# Side-chain replacements in an antibody Fv against a DUF7660 protein

The starting design is an antibody Fv modelled against a DUF7660 domain-containing protein from Bacillota. All structures and binding effects here come from computation, not measurement.

Target: MKNEDLFELVNKVEDEDDFLDFINELSEDRIKSLQKKSSEDWENDTIEDFFERAHEWGVASKEGLRYYEKPQNPWKRCAQILYMGKIYE

Starting design: VH: QVQLVQSGAEVKKPGSSVKVSCKASGGNFRLFAISWVRQAPGQGLEYLGYILVVFEETNYNEKFKGRVTITADKSTSTAYMELSSLRSEDTAVYYCARQAFTRHALGNGLDVWGQGTMVTVSS VL: DVVMTQSPLSLPVTLGQPASISCRSSQSLVDSKGDNYLNWFQQRPGQSPRRLIYKASNRSSGVPDRFSGSGSGTDFTLKISRVEAEDVGVYYCMQGLERQETFGQGTKLEIK

Computed backbone of the complex, before any changes:
């Protein structure tokens, strides 16, 4: 699995199957990170921090943001929230 | 300590295109929104567009829609602005500037600016 | 488009004296949470813009406390309590509420 694939994959989520694939790739990326293999950097490296940051960004962006238009597709929106759980600092 | 370093000055002929790069160092590039702003000689600041890197979301000033394209390359931490069908009135200094998409900076505006890239359009 | 109007456009000031710059927007810049999306920038001769103030009244890190911003809704003010030689330059307000960022025309501050 390649780190740059998560970045591309989150932006391509359109349905439930895509979302489930995204979760699988997010899990694999975490495993690679813990093994110190090539992965995207994880800013939030505990379960507690991951969910806290996903929640914080989800709340902050609920009505959209200046540079961010909230997608109508709930699967894409949920994938974005989970991705921000990894990187939102 | 976030820095934006832009590509060098360009001299272009009318009708051609220019692509200016903006390389970021420091911070998490995925959490940047990169805006492009230009300044014609002796004039004020004019917004061109932005990209939110993490979701590749773009917005363009209606004046330039169709002529401006903004992209980002996560692997090199570099944003690009391409302006096509150049005219003499496009002669300006082009700046990139970023807003951070972090908990403590969300919505705070353009806090880091590149050094500017002079683009001269002449025949 | 949100139109940003600054006054004055030219501001000669004696060293040590206060300066005040006005910025008016054609639309309210306050969001549902009460934050005003108005920024002030300083551009010294030959340099890139530098953010001075964000969300109308918050001073950016490293900006001297002689700079202050105030206002809400459509009317905003940047004040310099005592102008110094290094303050020479052009000052811009910018609205950051709408996606198409728009700037005021600029106010050129000079020492007379």
């Amino acid at each position: 699995m390649k780190n740059e694939d998560l970045f591309e994959l989150v932006n391509k989520v359109e349905d439930e199957d895509d979302f489930l694939d995204f979760i699988n790739e997010l899990s694999e990326d975490r495993i690679k990170s813990l093994q110190k293999k090539s992965s995207e950097d994880w800013e939030n490296d505990t379960i507690e921090d991951f969910f806290e940051r996903a929640h914080e960004w989800g709340v902050a962006s609920k009505e959209g943001l200046r540079y961010y238009e909230k997608p109508q597709n709930p699967w894409k929106r949920c994938a974005q929230i989970l991705y921000m759980g990894k990187i939102y600092e | 300590q976030v820095q934006l370093v832009q590509s060098g000055a360009e001299v272009k002929k009318p009708g051609s295109s220019v692509k200016v790069s903006c390389k970021a160092s420091g911070g998490n590039f995925r959490l940047f929104a990169i805006s492009w702003v230009r300044q014609a000689p002796g004039q004020g600041l004019e917004y061109l567009g932005y990209i939110l890197v993490v979701f590749e979301e773009t917005n363009y000033n209606e004046k330039f829609k169709g002529r401006v394209t903004i992209t980002a390359d996560k692997s090199t931490s570099t944003a690009y602005m391409e302006l096509s069908s150049l005219r003499s009135e496009d002669t300006a200094v082009y700046y990139c500037a970023r807003q951070a998409f972090t908990r403590h900076a969300l919505g705070n505006g353009l806090d880091v600016w590149g050094q500017g890239t002079m683009v001269t359009v002449s025949s | 488009d949100v139109v940003m109007t600054q006054s004055p456009l030219s501001l000669p000031v004696t060293l040590g004296q206060p300066a005040s710059i006005s910025c008016r927007s054609s639309q309210s810049l306050v969001d549902s949470k009460g934050d005003n999306y108005l920024n002030w920038f300083q551009q010294r001769p030959g340099q890139s813009p530098r953010r001075l103030i964000y969300k109308a009244s918050n001073r950016s890190s490293g900006v001297p406390d002689r700079f202050s911003g105030s206002g809400s809704g459509t009317d905003f003010t940047l004040k310099i309590s005592r102008v110094e030689a290094e303050d020479v330059g052009v000052y811009y307000c910018m609205q950051g509420l709408e996606r198409q960022e728009t700037f005021g025309q600029g106010t050129k501050l000079e020492i007379k």

Binder residues are marked HC (heavy chain) or LC (light chain) and numbered sequentially along each chain.

HC supplies most of the interface. HC L31 and F55 lie against a largely nonpolar target surface that includes W57, M84 and I87, while HC A33, Y50 and L52 gather around target Y67 in a loop. The third LC binding loop meets the neighboring target R66.

## Step 1: HC position 101

Replacing F with V at HC position 101, in CDR-H3, ranks better than the start and gives a new incumbent. The ring lies against target L65, Y67 and Y68, whereas valine meets target W57. LC R99 also gains contacts with target L65 and R66. A compact hydrophobic group may let the target loop settle more comfortably.

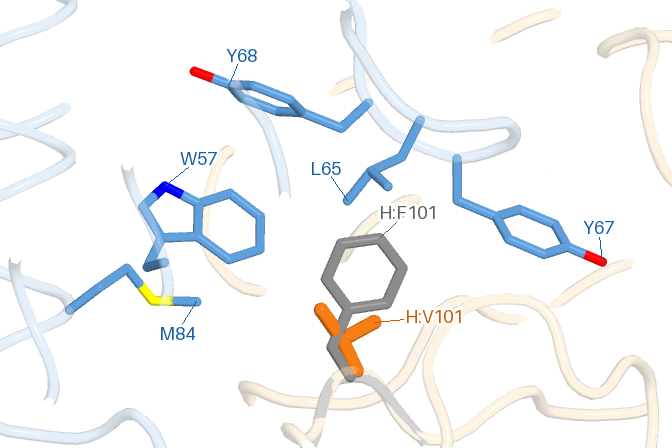
F (gray) to V (orange) at HC position 101, with target W57, L65, Y67, Y68 and M84 in blue. Only one of the repeated predictions is pictured each time, with dashes for its possible hydrogen bonds; only those that persist from model to model count as bonds in the text.

## Step 2: HC position 106

With L to Q at HC position 106, computed binding goes down, so the incumbent stays. This CDR-H3 leucine rests on target L65; glutamine only grazes target A60, Y67 and Y88. HC V101 also loses target W57, and HC R30 loses target I87. A polar amide probably covers this nonpolar spot poorly.

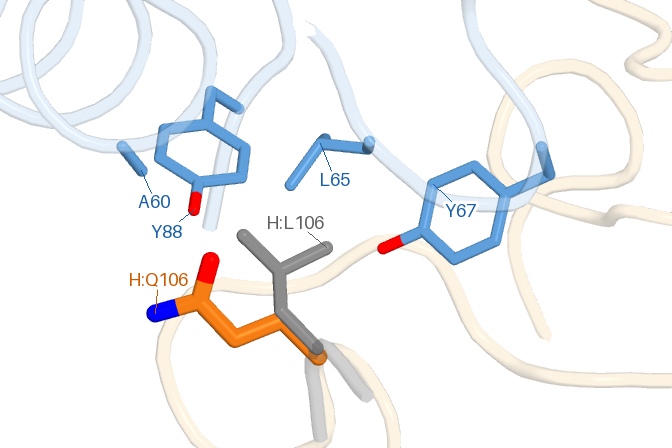
L to Q at HC position 106, with target A60, L65, Y67 and Y88.

## Step 3: LC position 94

M to L at LC position 94 ranks about level with the incumbent and is not kept. Neither side chain makes lasting target contact from this CDR-L3 site, consistent with a conservative exchange outside the interface.

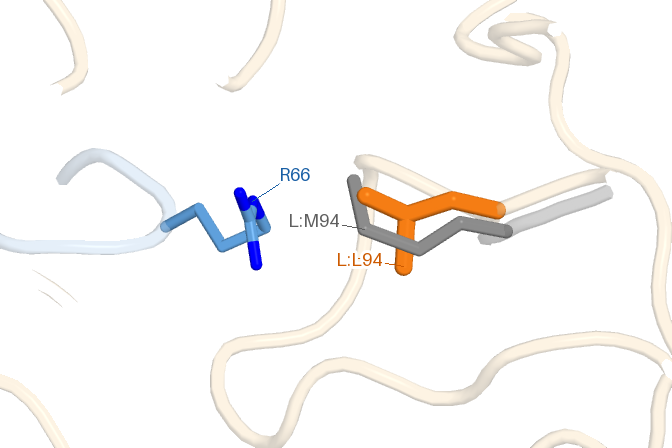
M to L at LC position 94, with target R66.

## Step 4: LC position 101

Changing E to A at LC position 101, in CDR-L3, is computed to be neutral, and glutamate stays. Alanine gives up a salt bridge to target R66, and LC R99 loses contacts along the same target loop. HC Y47 gains a hydrogen bond to target R66, which may compensate.

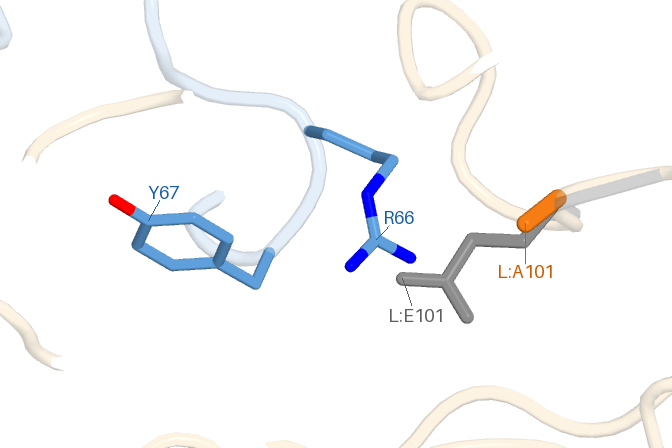
E to A at LC position 101, with target R66 and Y67.

## Step 5: HC position 52

L to K at HC position 52 ranks far worse and is discarded. The CDR-H2 leucine sits against target Y67 and Y68. The variant cannot be placed reliably on the target, so its contacts are unknown, but burying a charge beside those rings is a plausible cost.

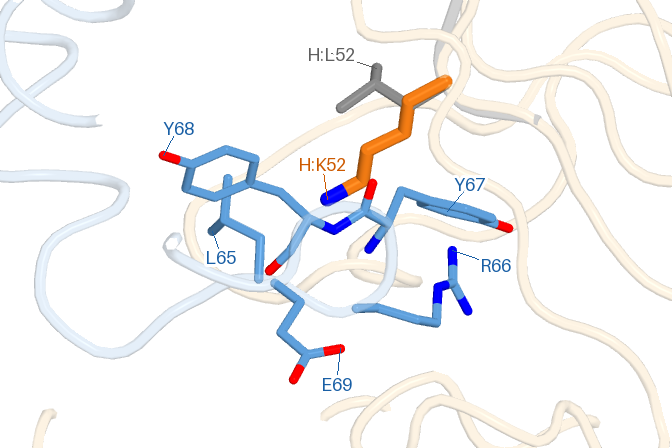
L to K at HC position 52, overlaid on the incumbent's pose, with target L65 through E69.

## Step 6: HC position 102

Computed binding hardly moves with T to H at HC position 102, and the incumbent stands. Both residues lean on target E89 from CDR-H3. HC L31 loses touch with target E89 and LC R99 with target R66, at no evident net cost.

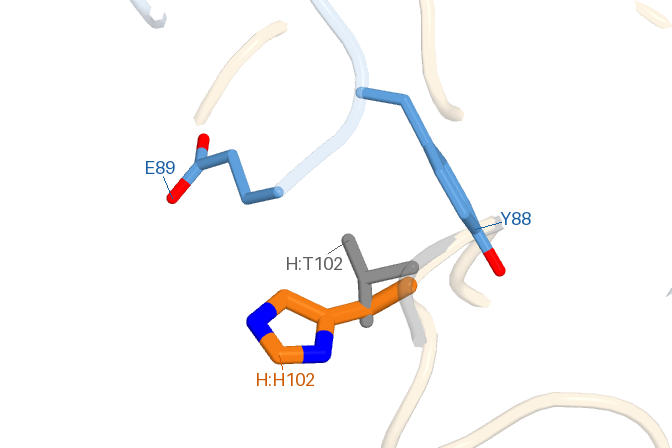
T to H at HC position 102, with target Y88 and E89.

## Step 7: LC position 96

G to I at LC position 96, in CDR-L3, ranks about the same and is set aside. The backbone hydrogen bond to target R66 survives. Isoleucine adds packing against that arginine while LC E101 loses its own, so one contact may simply substitute for another.

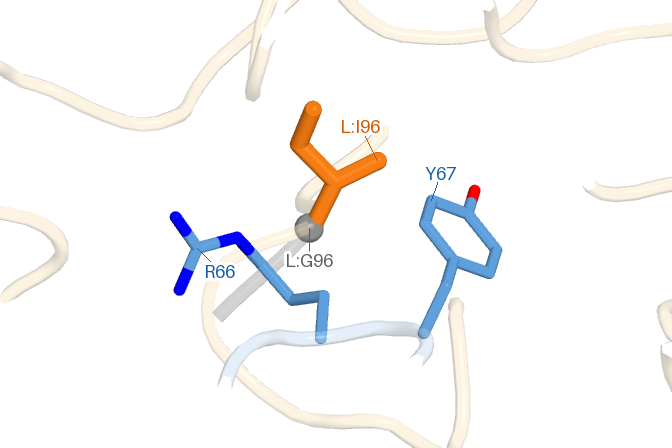
G to I at LC position 96, with target R66 and Y67.

## Step 8: HC position 57

Replacing E with I at HC position 57 leaves the ranking essentially unchanged, so glutamate remains. Isoleucine keeps this CDR-H2 site against target Y68 but loses the packing on target E69 and the hydrogen bond to its backbone. LC R99 sheds loop contacts too. Relief of charge repulsion with target E69 may offset these losses.

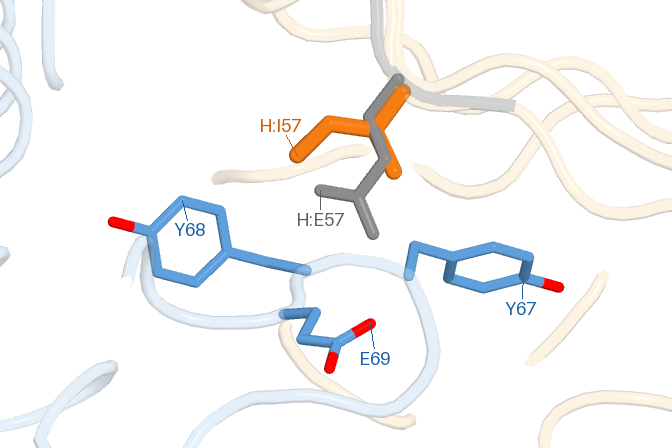
E to I at HC position 57, with target Y67, Y68 and E69.

## Step 9: HC position 99

Q to E at HC position 99 is computed to be favorable and joins the incumbent. Similar in shape to glutamine, the CDR-H3 glutamate still lies against target Y67 and adds a salt bridge to target R66. LC R99 meanwhile trades its hydrogen bonds to the target loop's backbone for a salt bridge with target E69. The new charge pairing likely explains the gain.

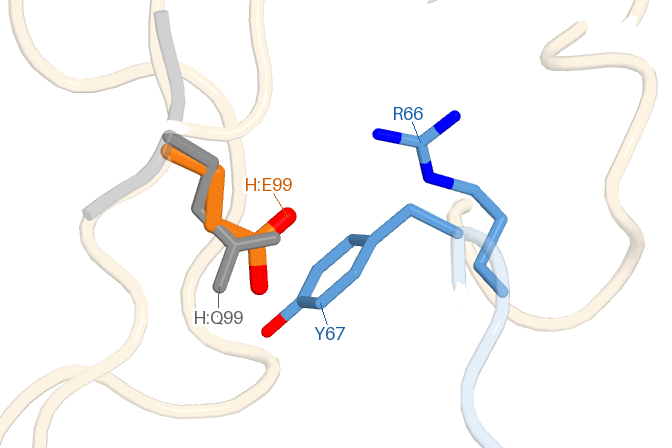
Q to E at HC position 99, with target R66 and Y67.

## Step 10: HC position 56

With E to L at HC position 56, computed binding goes up, and the replacement is carried forward. Both CDR-H2 side chains touch F7 on a target helix, but leucine is presumably a better partner for an aromatic ring than a carboxylate is. Framework residue HC K74 also gains a salt bridge to target E40, which may contribute.

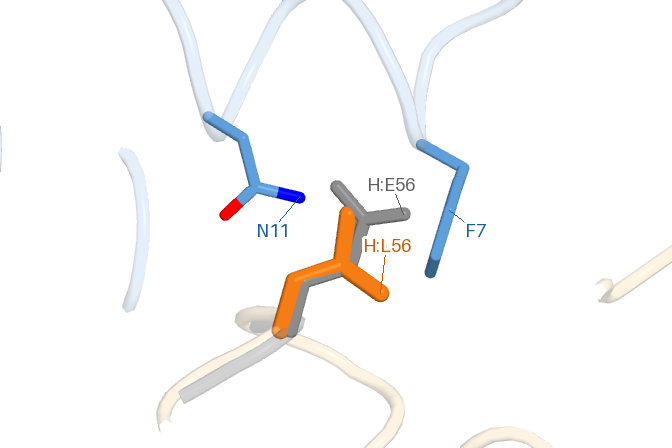
E to L at HC position 56, with target F7 and N11.

## Step 11: HC position 57

E to K at HC position 57 ranks worse and is dropped. Although a positive charge might seem suited to target E69, lysine forms no stable contact, giving up both that residue and target Y68. Since isoleucine keeps target Y68 and is neutral in step 8, packing on this ring appears to matter more than matching charges.

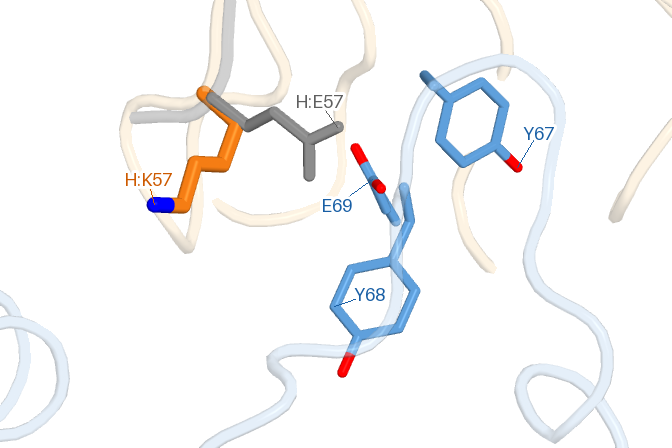
E to K at HC position 57, with target Y67, Y68 and E69.

## Step 12: HC position 30

Exchanging R for K at HC position 30, in CDR-H1, makes little computed difference, and arginine stays. Lysine preserves the packing against target F7 and I87 and the hydrogen bond to target Y83. Salt bridges to target E40 vanish both here and at HC K74, perhaps balanced by less repulsion from target K86.

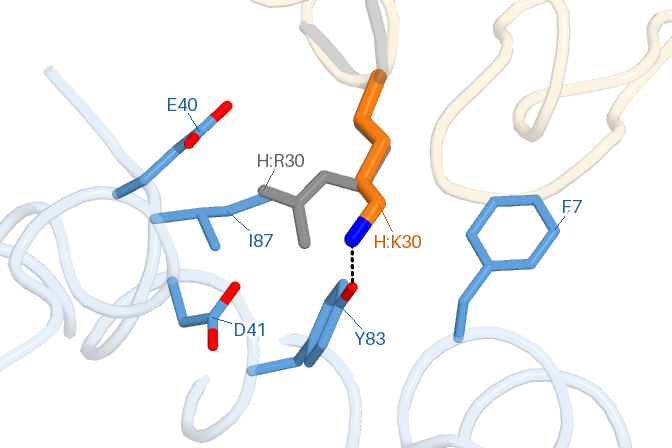
R to K at HC position 30, with target F7, E40, D41, Y83 and I87.

## Step 13: LC position 98

E to Y at LC position 98 ranks alongside the incumbent without displacing it. Either CDR-L3 residue only brushes target R66, which probably explains why such different chemistry matters so little.

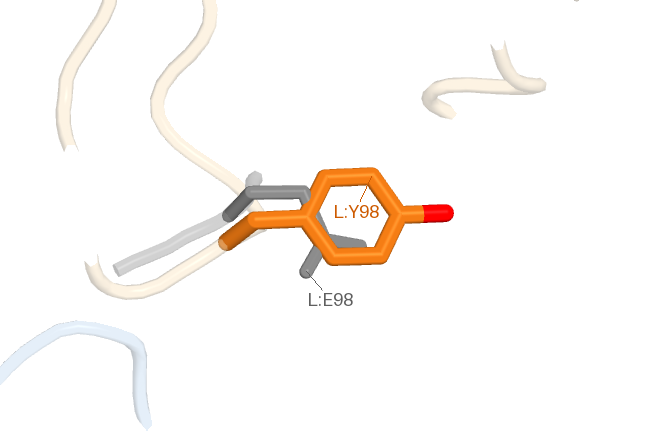
E to Y at LC position 98, with no target residue near enough to draw.

## Step 14: HC position 102

T to V at HC position 102 is computed to be neutral and is not adopted. Valine maintains the contact with target E89, and LC R99 picks up packing against target E69. Together with step 6, this suggests that the threonine hydroxyl is dispensable.

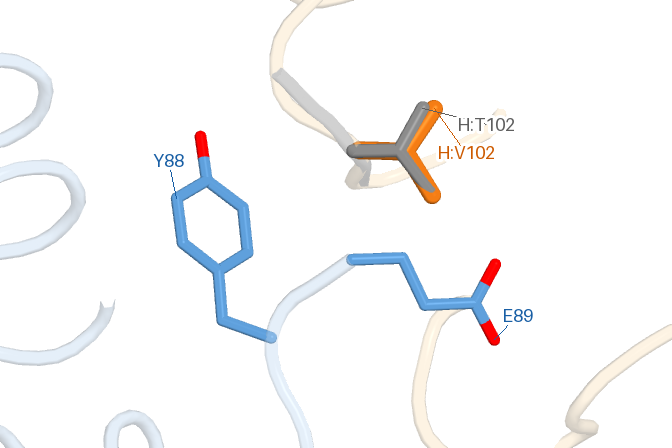
T to V at HC position 102, with target Y88 and E89.

## Step 15: HC position 31

On replacing L with V at HC position 31, computed binding goes down sharply, and the incumbent holds. The CDR-H1 leucine spans target M84, I87 and E89, of which valine reaches only I87. HC R103 also loses its backbone hydrogen bond with target E89. Both side chains are hydrophobic, so reach and shape seem decisive.

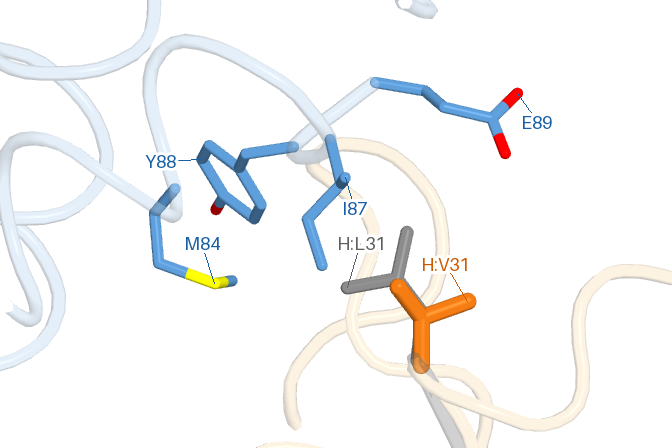
L to V at HC position 31, with target M84, I87, Y88 and E89.

## Step 16: LC position 97

L to T at LC position 97 ranks much the same, and leucine is retained. A glancing CDR-L3 contact with target R66 disappears, while LC R99 comes to rest against target E69. This side chain appears to contribute little.

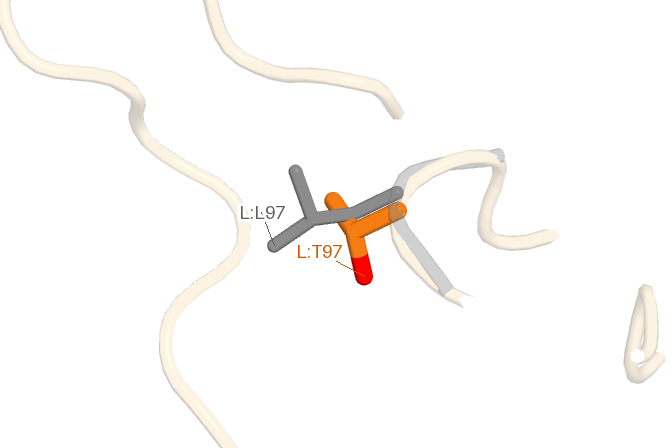
L to T at LC position 97, with no target residue near enough to draw.

## The resulting design

The best design is the incumbent from step 10, which ranks far better than the start and has a confidently predicted interface. It carries F to V at position 101, Q to E at position 99 and E to L at position 56, all in HC.

Final design: VH: QVQLVQSGAEVKKPGSSVKVSCKASGGNFRLFAISWVRQAPGQGLEYLGYILVVFLETNYNEKFKGRVTITADKSTSTAYMELSSLRSEDTAVYYCAREAVTRHALGNGLDVWGQGTMVTVSS VL: DVVMTQSPLSLPVTLGQPASISCRSSQSLVDSKGDNYLNWFQQRPGQSPRRLIYKASNRSSGVPDRFSGSGSGTDFTLKISRVEAEDVGVYYCMQGLERQETFGQGTKLEIK

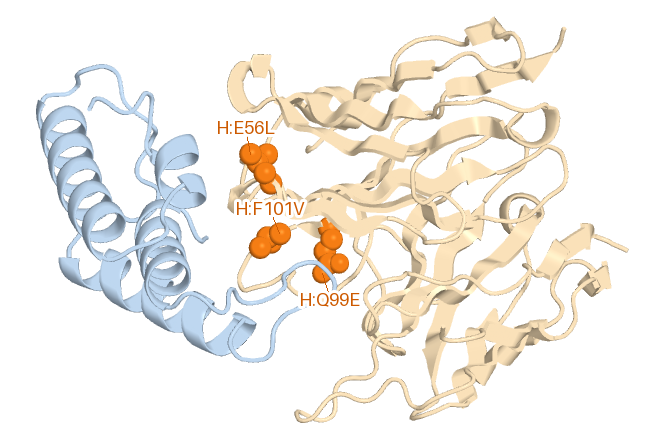
The final complex, with the target pale blue, the binder pale orange and side chains that differ from the start as orange spheres.

## What this target wants from a binder

The predictions favor nonpolar side chains sized to their sites: leucine at HC 31 against target M84 and I87, at HC 52 against target Y67 and Y68, and at HC 56 against target F7, with the smaller valine at HC 101 beside target W57. They also favor an acid at HC 99 to pair with target R66, and a residue at HC 57 that stays against target Y68. HC F55 and R103 make broad contacts but are never varied, so their importance is untested.

The replacements to avoid, by these predictions, are above all lysine at HC 52 and valine at HC 31, followed by lysine at HC 57 and glutamine in place of leucine at HC 106. Those tried at HC 30, HC 102 and across CDR-L3 are tolerated but bring no computed gain.